Edits to a nanobody against a bacterial DUF2283 domain-containing protein

The target is a DUF2283 domain-containing protein from bacteria.

Target sequence: MTIEYSKEADAIYVYFKEEFVAKSKEIEDGVVIDFDEKGQLIGIEVLDVSQRFSLSDIVNVNIENLPVEAVSK

Starting nanobody, numbered sequentially along the chain: EVQLQASGGGLVQAGGSLRLSCAASGRTFSIKQMAWFRQAPGKEREFVTAIEWIGGSTSYTDSVKGRFTISRDNAKNTVYLEMNSLKPEDTAVYYCATALFRYNLDNFKESYFDYWGQGTQVTVSS

Predicted complex (target, then binder):
């Protein structure tokens, strides 16, 4: 999972998969979901990030309760 | 990172046509928008046209509307600029650029674009 930030766009993008986007849907103002050809989630773009979040809150990513096999590689 | 390679420039007579290509490599799945800019001698670089990678929506600066067409080939990770009815004032170095975020199509600025190609020279003789 990769999180990208742009001050110029005032946006974040979360990649769950590194795949080409086949279709997109704006589910609410400033939130776009990207899907592959099978309709599976690829990523999410959130606009107006400075109005929604503190940047310090965004840079602190915690993943709780991960399975042992996911961490062991 | 996305690497861009622009090509297809050259010398053409006024009224002629050229087709520019911009091939992308690297993290090409991250591309959201692609654009062409140009810089004429002694002038600042200016926006020409842009395309949404998904959906194919386009935007053009007024001076090229009806003459230039941007298109994309997602399978080749390439955008094209078909330039018709070329004028001497179209003479410039043409740069392709990519944005990793979605910007409004009606007011593109250079600062929106994260990666740039080296440019290709287009010269239109009278």
């Amino acid at each position: 999972m990769t999180i990208e930030y742009s001050k110029e766009a005032d946006a974040i993008y979360v990649y769950f998969k590194e795949e080409f986007v086949a279709k997109s849907k704006e589910i609410e103002d400033g939130v776009v979901i990207d899907f592959d050809e099978k309709g599976q989630l690829i990523g999410i773009e959130v606009l107006d990030v400075s109005q929604r979040f503190s940047l310090s809150d965004i840079v602190n990513v915690n993943i709780e309760n991960l399975p042992v096999e996911a961490v062991s590689k | 990172e996305v690497q861009l390679q622009a090509s297809g420039g050259g010398l053409v007579q006024a009224g002629g046509s050229l087709r520019l290509s911009c091939a992308a490599s690297g993290r090409t799945f991250s591309i959201k928008q692609m654009a062409w800019f140009r810089q004429a001698p002694g002038k600042e670089r200016e926006f020409v046209t842009a395309i949404e990678w998904i959906g194919g929506s386009t935007s053009y600066t007024d001076s090229v509307k009806g003459r230039f067409t941007i298109s994309r080939d997602n399978a080749k990770n390439t955008v094209y600029l078909e330039m018709n009815s070329l004028k001497p004032e179209d003479t410039a170095v043409y740069y392709c650029a990519t944005a990793l975020f979605r910007y409004n199509l009606d007011n593109f600025k250079e600062s929106y674009f994260d990666y740039w190609g080296q440019g290709t020279q287009v010269t239109v003789s009278s």

Every structure and binding outcome here comes from computation rather than experiment.

In the F29Y mutant, the predicted bond with the target is stronger than in the starting design. The binder's F29, in CDR1, lies against target Y15, E18, E19 and F20. Tyrosine keeps that packing and adds a hydrogen bond to E18, which probably explains the gain, even though binder R27 loses its salt bridge to E18. The edit is carried forward.

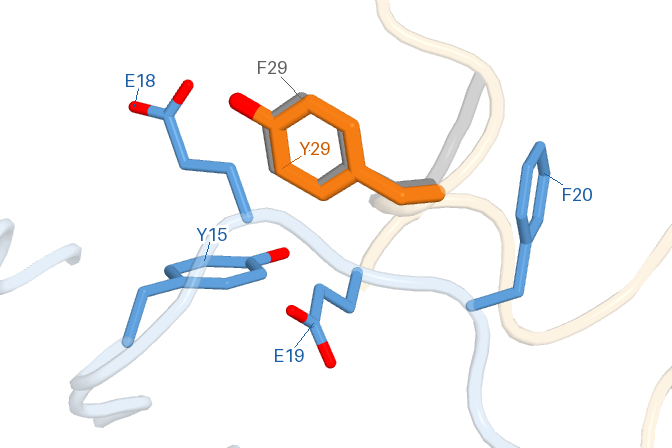
F29Y beside target Y15, E18, E19 and F20, with the old side chain gray, the new one orange and target residues blue. In every panel, a dashed line is a polar contact in that particular model; some don't hold up in repeat predictions, and the text doesn't count them.

The S30W mutant shows poorer predicted binding than the best design so far. The small CDR1 serine rests against target Y15, whereas with tryptophan the binder cannot be placed with confidence. Too much bulk is a plausible cause, though there are no dependable contacts to confirm it. S30 stays.

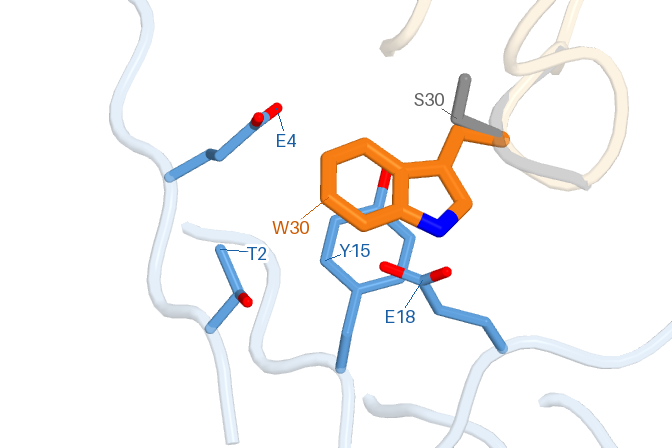
S30W with target T2, E4, Y15 and E18.

With Y29H, modelled recognition of the target is poorer than in the best design so far. Histidine hydrogen-bonds to target E18 and packs against E18, E19 and F20, and binder R27 regains its salt bridge to E18. However, binder positions 29 and 30 both lose touch with target Y15, suggesting that the smaller ring gives up valuable packing. Tyrosine remains.

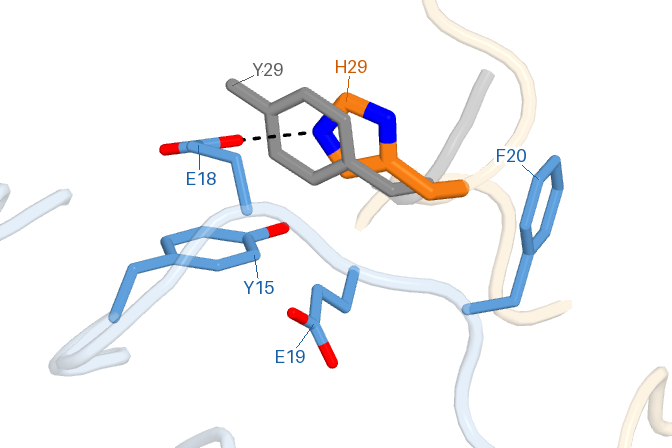
Y29H with target Y15, E18, E19 and F20.

With I54G, the binder is predicted to bind the target more avidly. This CDR2 isoleucine leans on target V21, while glycine makes a backbone-to-backbone hydrogen bond with target S24. Binder W53 takes over at V21 and binder R102 gains contact with target V32, although binder T28 and Y29 leave target F20. Removing the side chain probably lets the loop approach the target's strand. G54 is kept.

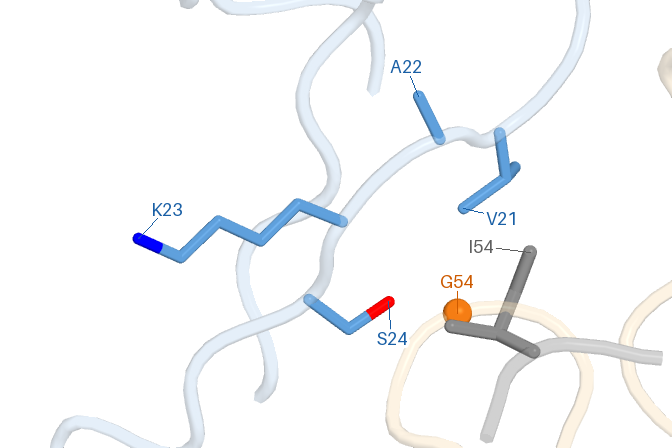
I54G with target V21, A22, K23 and S24.

Predicted engagement of the target wanes in the Y103E mutant. The CDR3 tyrosine covers target E8 and A9, but glutamate touches only A9, and binder S111 loses its hydrogen bond to E8. Giving up a broad ring and bringing a negative charge near E8 could both contribute. The best design so far keeps Y103.

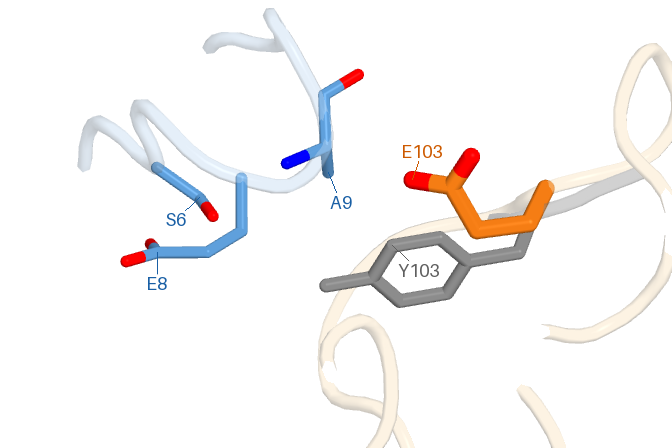
Y103E with target S6, E8 and A9.

For Y29K, computed binding is far lower than for the best design so far. Lysine might seem a natural partner for target E18 and E19, but it packs against them and F20 without forming a salt bridge. Contact with target Y15 disappears, and binder W53 comes off target V21. A flexible charged chain is apparently a poor substitute for the ring, so Y29 stays.

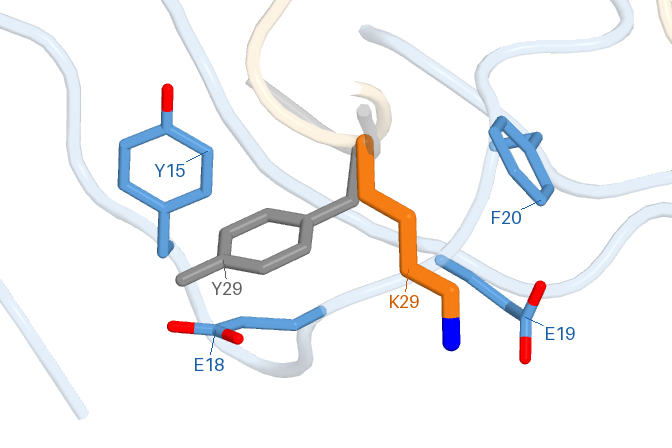
Y29K with target Y15, E18, E19 and F20.

In the R27Q+Y29D+Y112L mutant, the predicted bond with the target is much weaker. In the best design so far, binder R27 forms a salt bridge with target E4, Y29 packs against target Y15, E18 and E19, and Y112 in CDR3 rests on target E8. The mutant has no reliable placement, and this result alone cannot divide the blame among the edits. None is kept.

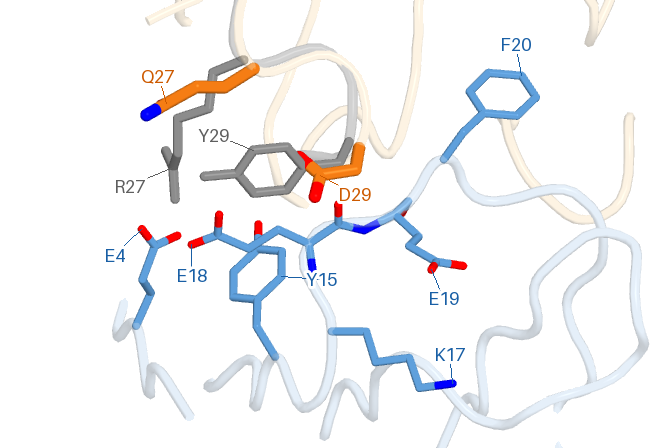
R27Q and Y29D, with the mutant laid onto the earlier design's pose, near target E4, Y15, E18 and E19.

The R102K mutant shows far poorer predicted binding. This CDR3 arginine forms salt bridges with target D34 and E45, hydrogen-bonds to S24, packs against V32 and E45, and bonds to E45 through its backbone. Lysine preserves the charge, yet the model finds no convincing arrangement for the complex. The site probably needs the reach and spread of hydrogen-bond donors that arginine offers. R102 stays.

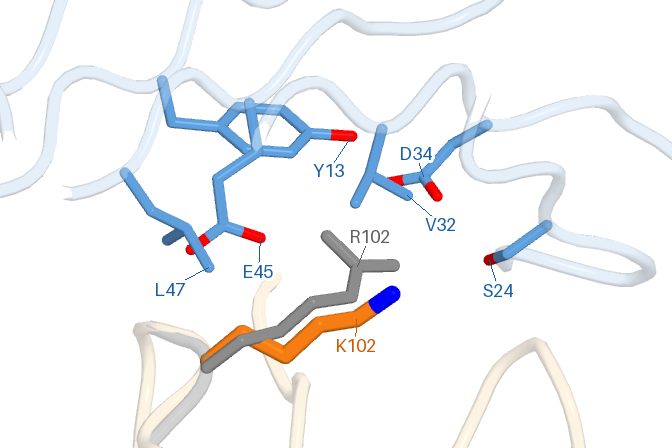
R102K with target S24, V32, D34 and E45.

With S111E, modelled recognition of the target is about equal to that of the best design so far. The CDR3 serine hydrogen-bonds to target E8, while glutamate makes no lasting contact, and binder Y112 also slips off E8. These contacts seem to contribute little, and the edit is not adopted.

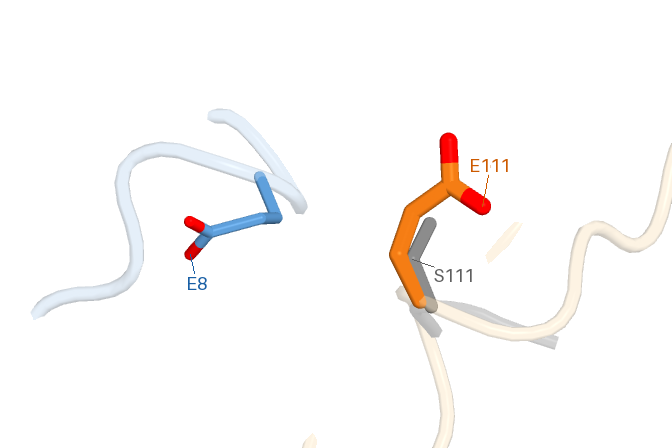
S111E with target E8.

With Y29T, the binder is expected to bind the target less avidly. Threonine hydrogen-bonds to target E18 and touches E18, E19 and F20, while binder R27 gains a salt bridge to E18. As with histidine and lysine, though, contact with target Y15 is missing. Polar bonds to E18 apparently cannot make up for it, and tyrosine remains.

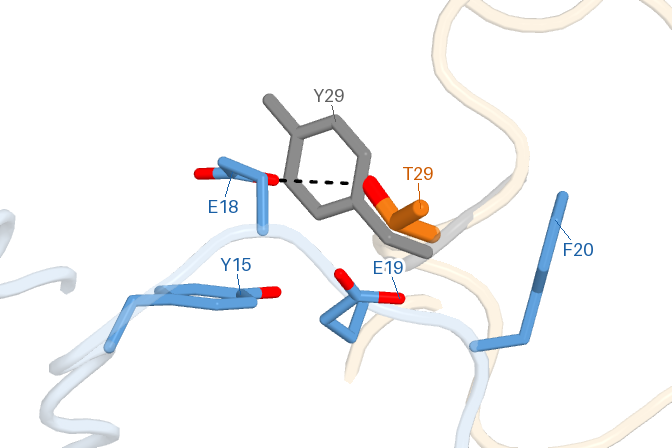
Y29T with target Y15, E18, E19 and F20.

Predicted engagement of the target is essentially unchanged in the S111N mutant. Asparagine makes a hydrogen bond to target E8 just as serine does, so one neutral donor replaces another with no evident advantage. The best design so far keeps its serine.

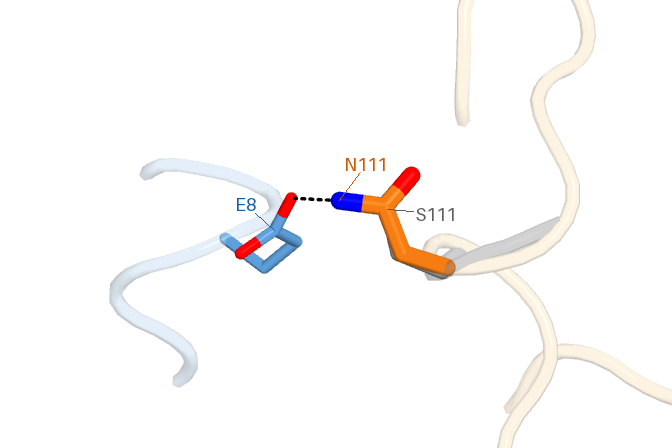
S111N with target E8.

For S111G, computed binding holds about steady. Glycine has no hydroxyl to offer target E8 and only grazes it, and binder Y112 loses its packing there too. Together with the glutamate and asparagine results, this suggests that the hydrogen bond from position 111 is dispensable. S111 stays.

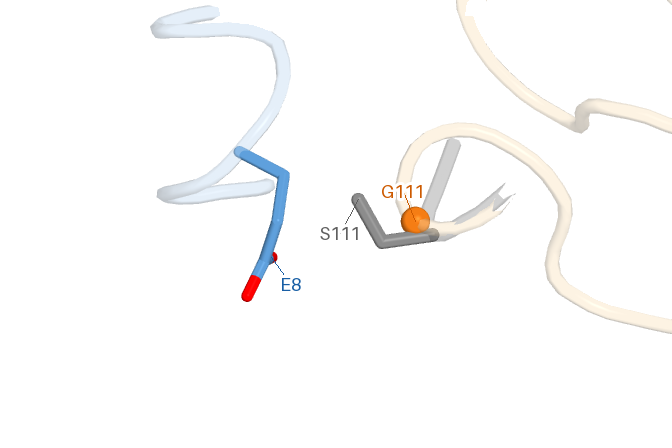
S111G with target E8.

In the R102Y mutant, the predicted bond with the target is far weaker than in the best design so far. Tyrosine hydrogen-bonds to target S24 and D34, packs against V32, D34 and E45, and keeps the backbone bond to E45. Binder Y103 even gains a hydrogen bond to the backbone of target A9, though W53 leaves target V21. But the salt bridges are gone. Given the lysine result, this acidic site seems to need arginine's charge and shape together, and R102 is retained.

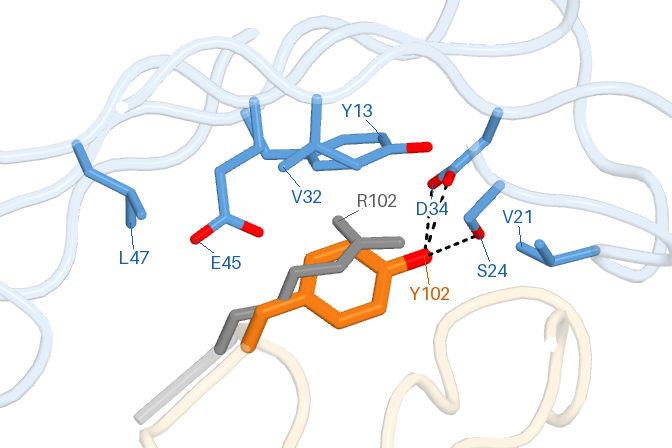
R102Y with target S24, V32, D34 and E45.

The Y29D mutant shows much poorer predicted binding. Tyrosine's packing against target Y15, E18 and E19 gives way to a complex too uncertain to interpret. Aspartate removes the ring and would put a negative charge beside target glutamates, a likely mismatch. This edit alone could account for the result of R27Q+Y29D+Y112L, leaving the effects of the other two unknown. Y29 stays.

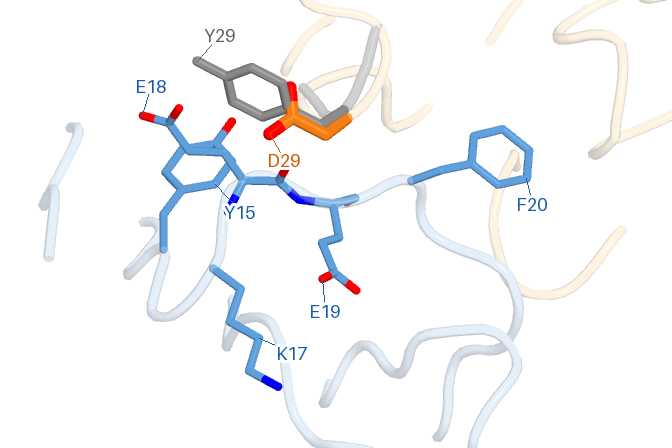
Y29D, with the mutant laid onto the earlier design's pose, near target Y15, E18, E19 and F20.

With F113A, modelled recognition of the target improves over the best design so far. Neither phenylalanine nor alanine at this CDR3 position makes a persistent contact with the target, so the contacts do not explain the gain. An effect on how the loop sits is possible, but only a guess. A113 is carried forward.

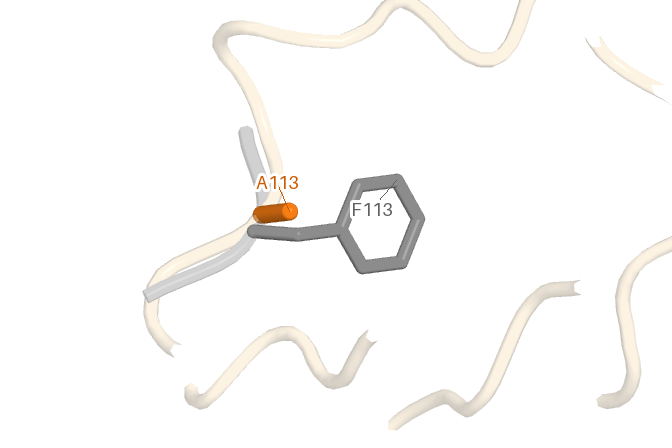
F113A, with no target residue close enough to be drawn.

With S30A+E52D+G55D, the binder is predicted to bind the target more avidly. In CDR1, alanine packs against target Y15, which serine now only brushes. In CDR2, position 52 has no regular target contact before or after, while D55 just reaches target S24, where glycine had no stable contact. A small nonpolar group against Y15 makes chemical sense, but no edit can be credited separately. All three are kept.

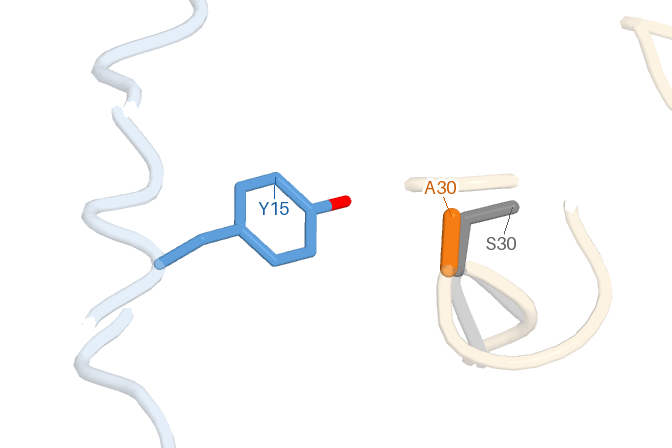
S30A with target Y15.

Predicted engagement of the target falls sharply in the Y103P mutant. Tyrosine here packs against target E8 and A9 and hydrogen-bonds to the A9 backbone, whereas proline keeps only the A9 packing. Farther away, binder W53 leaves target V21 and G54 loses its backbone bond to target S24. At target F20, binder T28, Y29 and N77 replace N74. Besides removing the ring, proline may constrain CDR3 and shift the whole binder. Y103 stays.

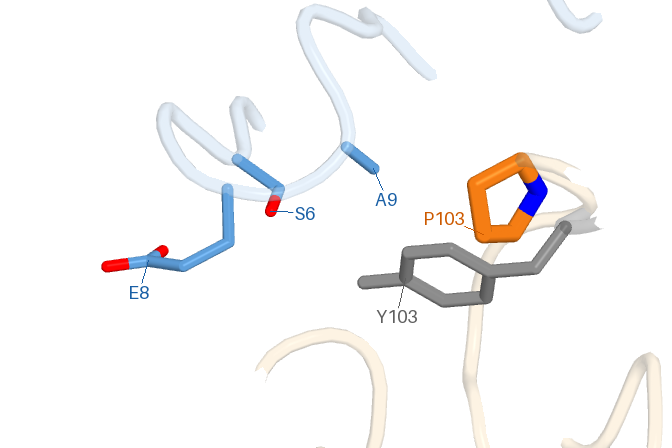
Y103P with target S6, E8 and A9.

For Y29F+A30E+Y103H, computed binding is far lower than for the best design so far. F29 keeps the packing but loses the hydrogen bond to target E18. E30 trades contact with target Y15 for a position near the like-charged target E4, and binder R27 loses its salt bridge to E4. H103 still covers target E8 and A9 but lacks the bond to the A9 backbone. Binder W53 and N77 gain contact with target F20. Each edit has a plausible cost, their shares cannot be separated, and none is adopted.

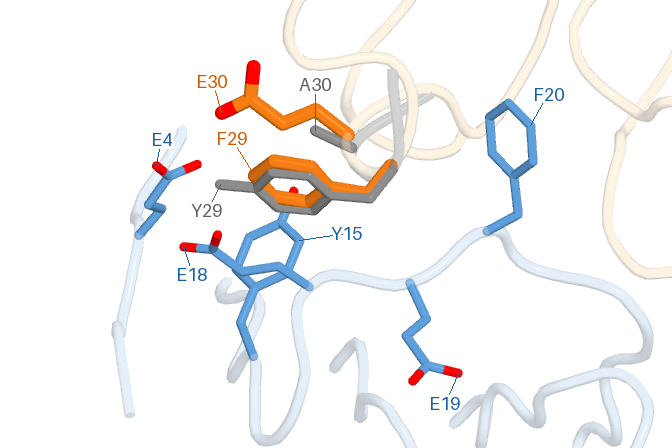
Y29F and A30E with target E4, Y15, E18 and E19.

The best design overall carries F29Y+S30A+E52D+I54G+G55D+F113A. It is predicted to bind far better than the start, and its interface is modelled with confidence.

Final sequence: EVQLQASGGGLVQAGGSLRLSCAASGRTYAIKQMAWFRQAPGKEREFVTAIDWGDGSTSYTDSVKGRFTISRDNAKNTVYLEMNSLKPEDTAVYYCATALFRYNLDNFKESYADYWGQGTQVTVSS

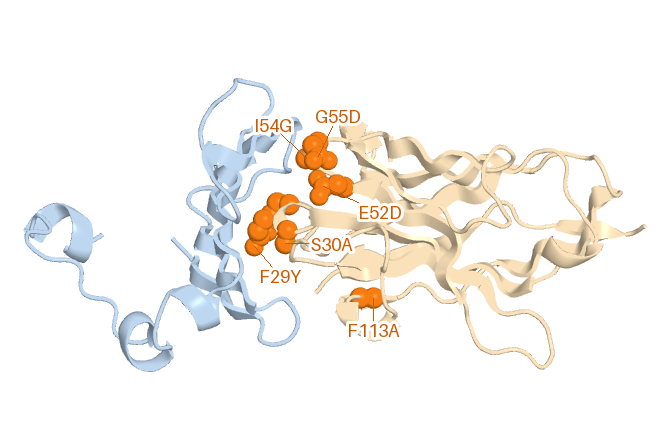
The final complex, with the target pale blue, the binder pale orange and side chains that differ from the start as orange spheres.

For this target, the predictions favor arginine at binder position 102, reaching target D34 and E45, and tyrosines at 29 and 103. The first tyrosine spans target Y15, E18 and E19, while the second covers E8 and A9, and each adds a hydrogen bond. They also favor a small residue at 30 beside target Y15, and glycine at 54, whose backbone meets target S24. Alanine at 113 is favored for reasons that remain unclear, while 111 tolerates every replacement tried.

Binder F101 packs broadly across the target's strands around Y5 and Y13, binder K32 contacts target Y13, Y15 and V21, and binder R27 pairs with target E4, but none was tested by a single edit. The predictions argue against replacing R102, even with lysine, against smaller or charged residues at 29, against tryptophan at 30, and against glutamate or proline at 103. Negative charge at 30, next to target E4, also looks risky, although it was only tried alongside other edits.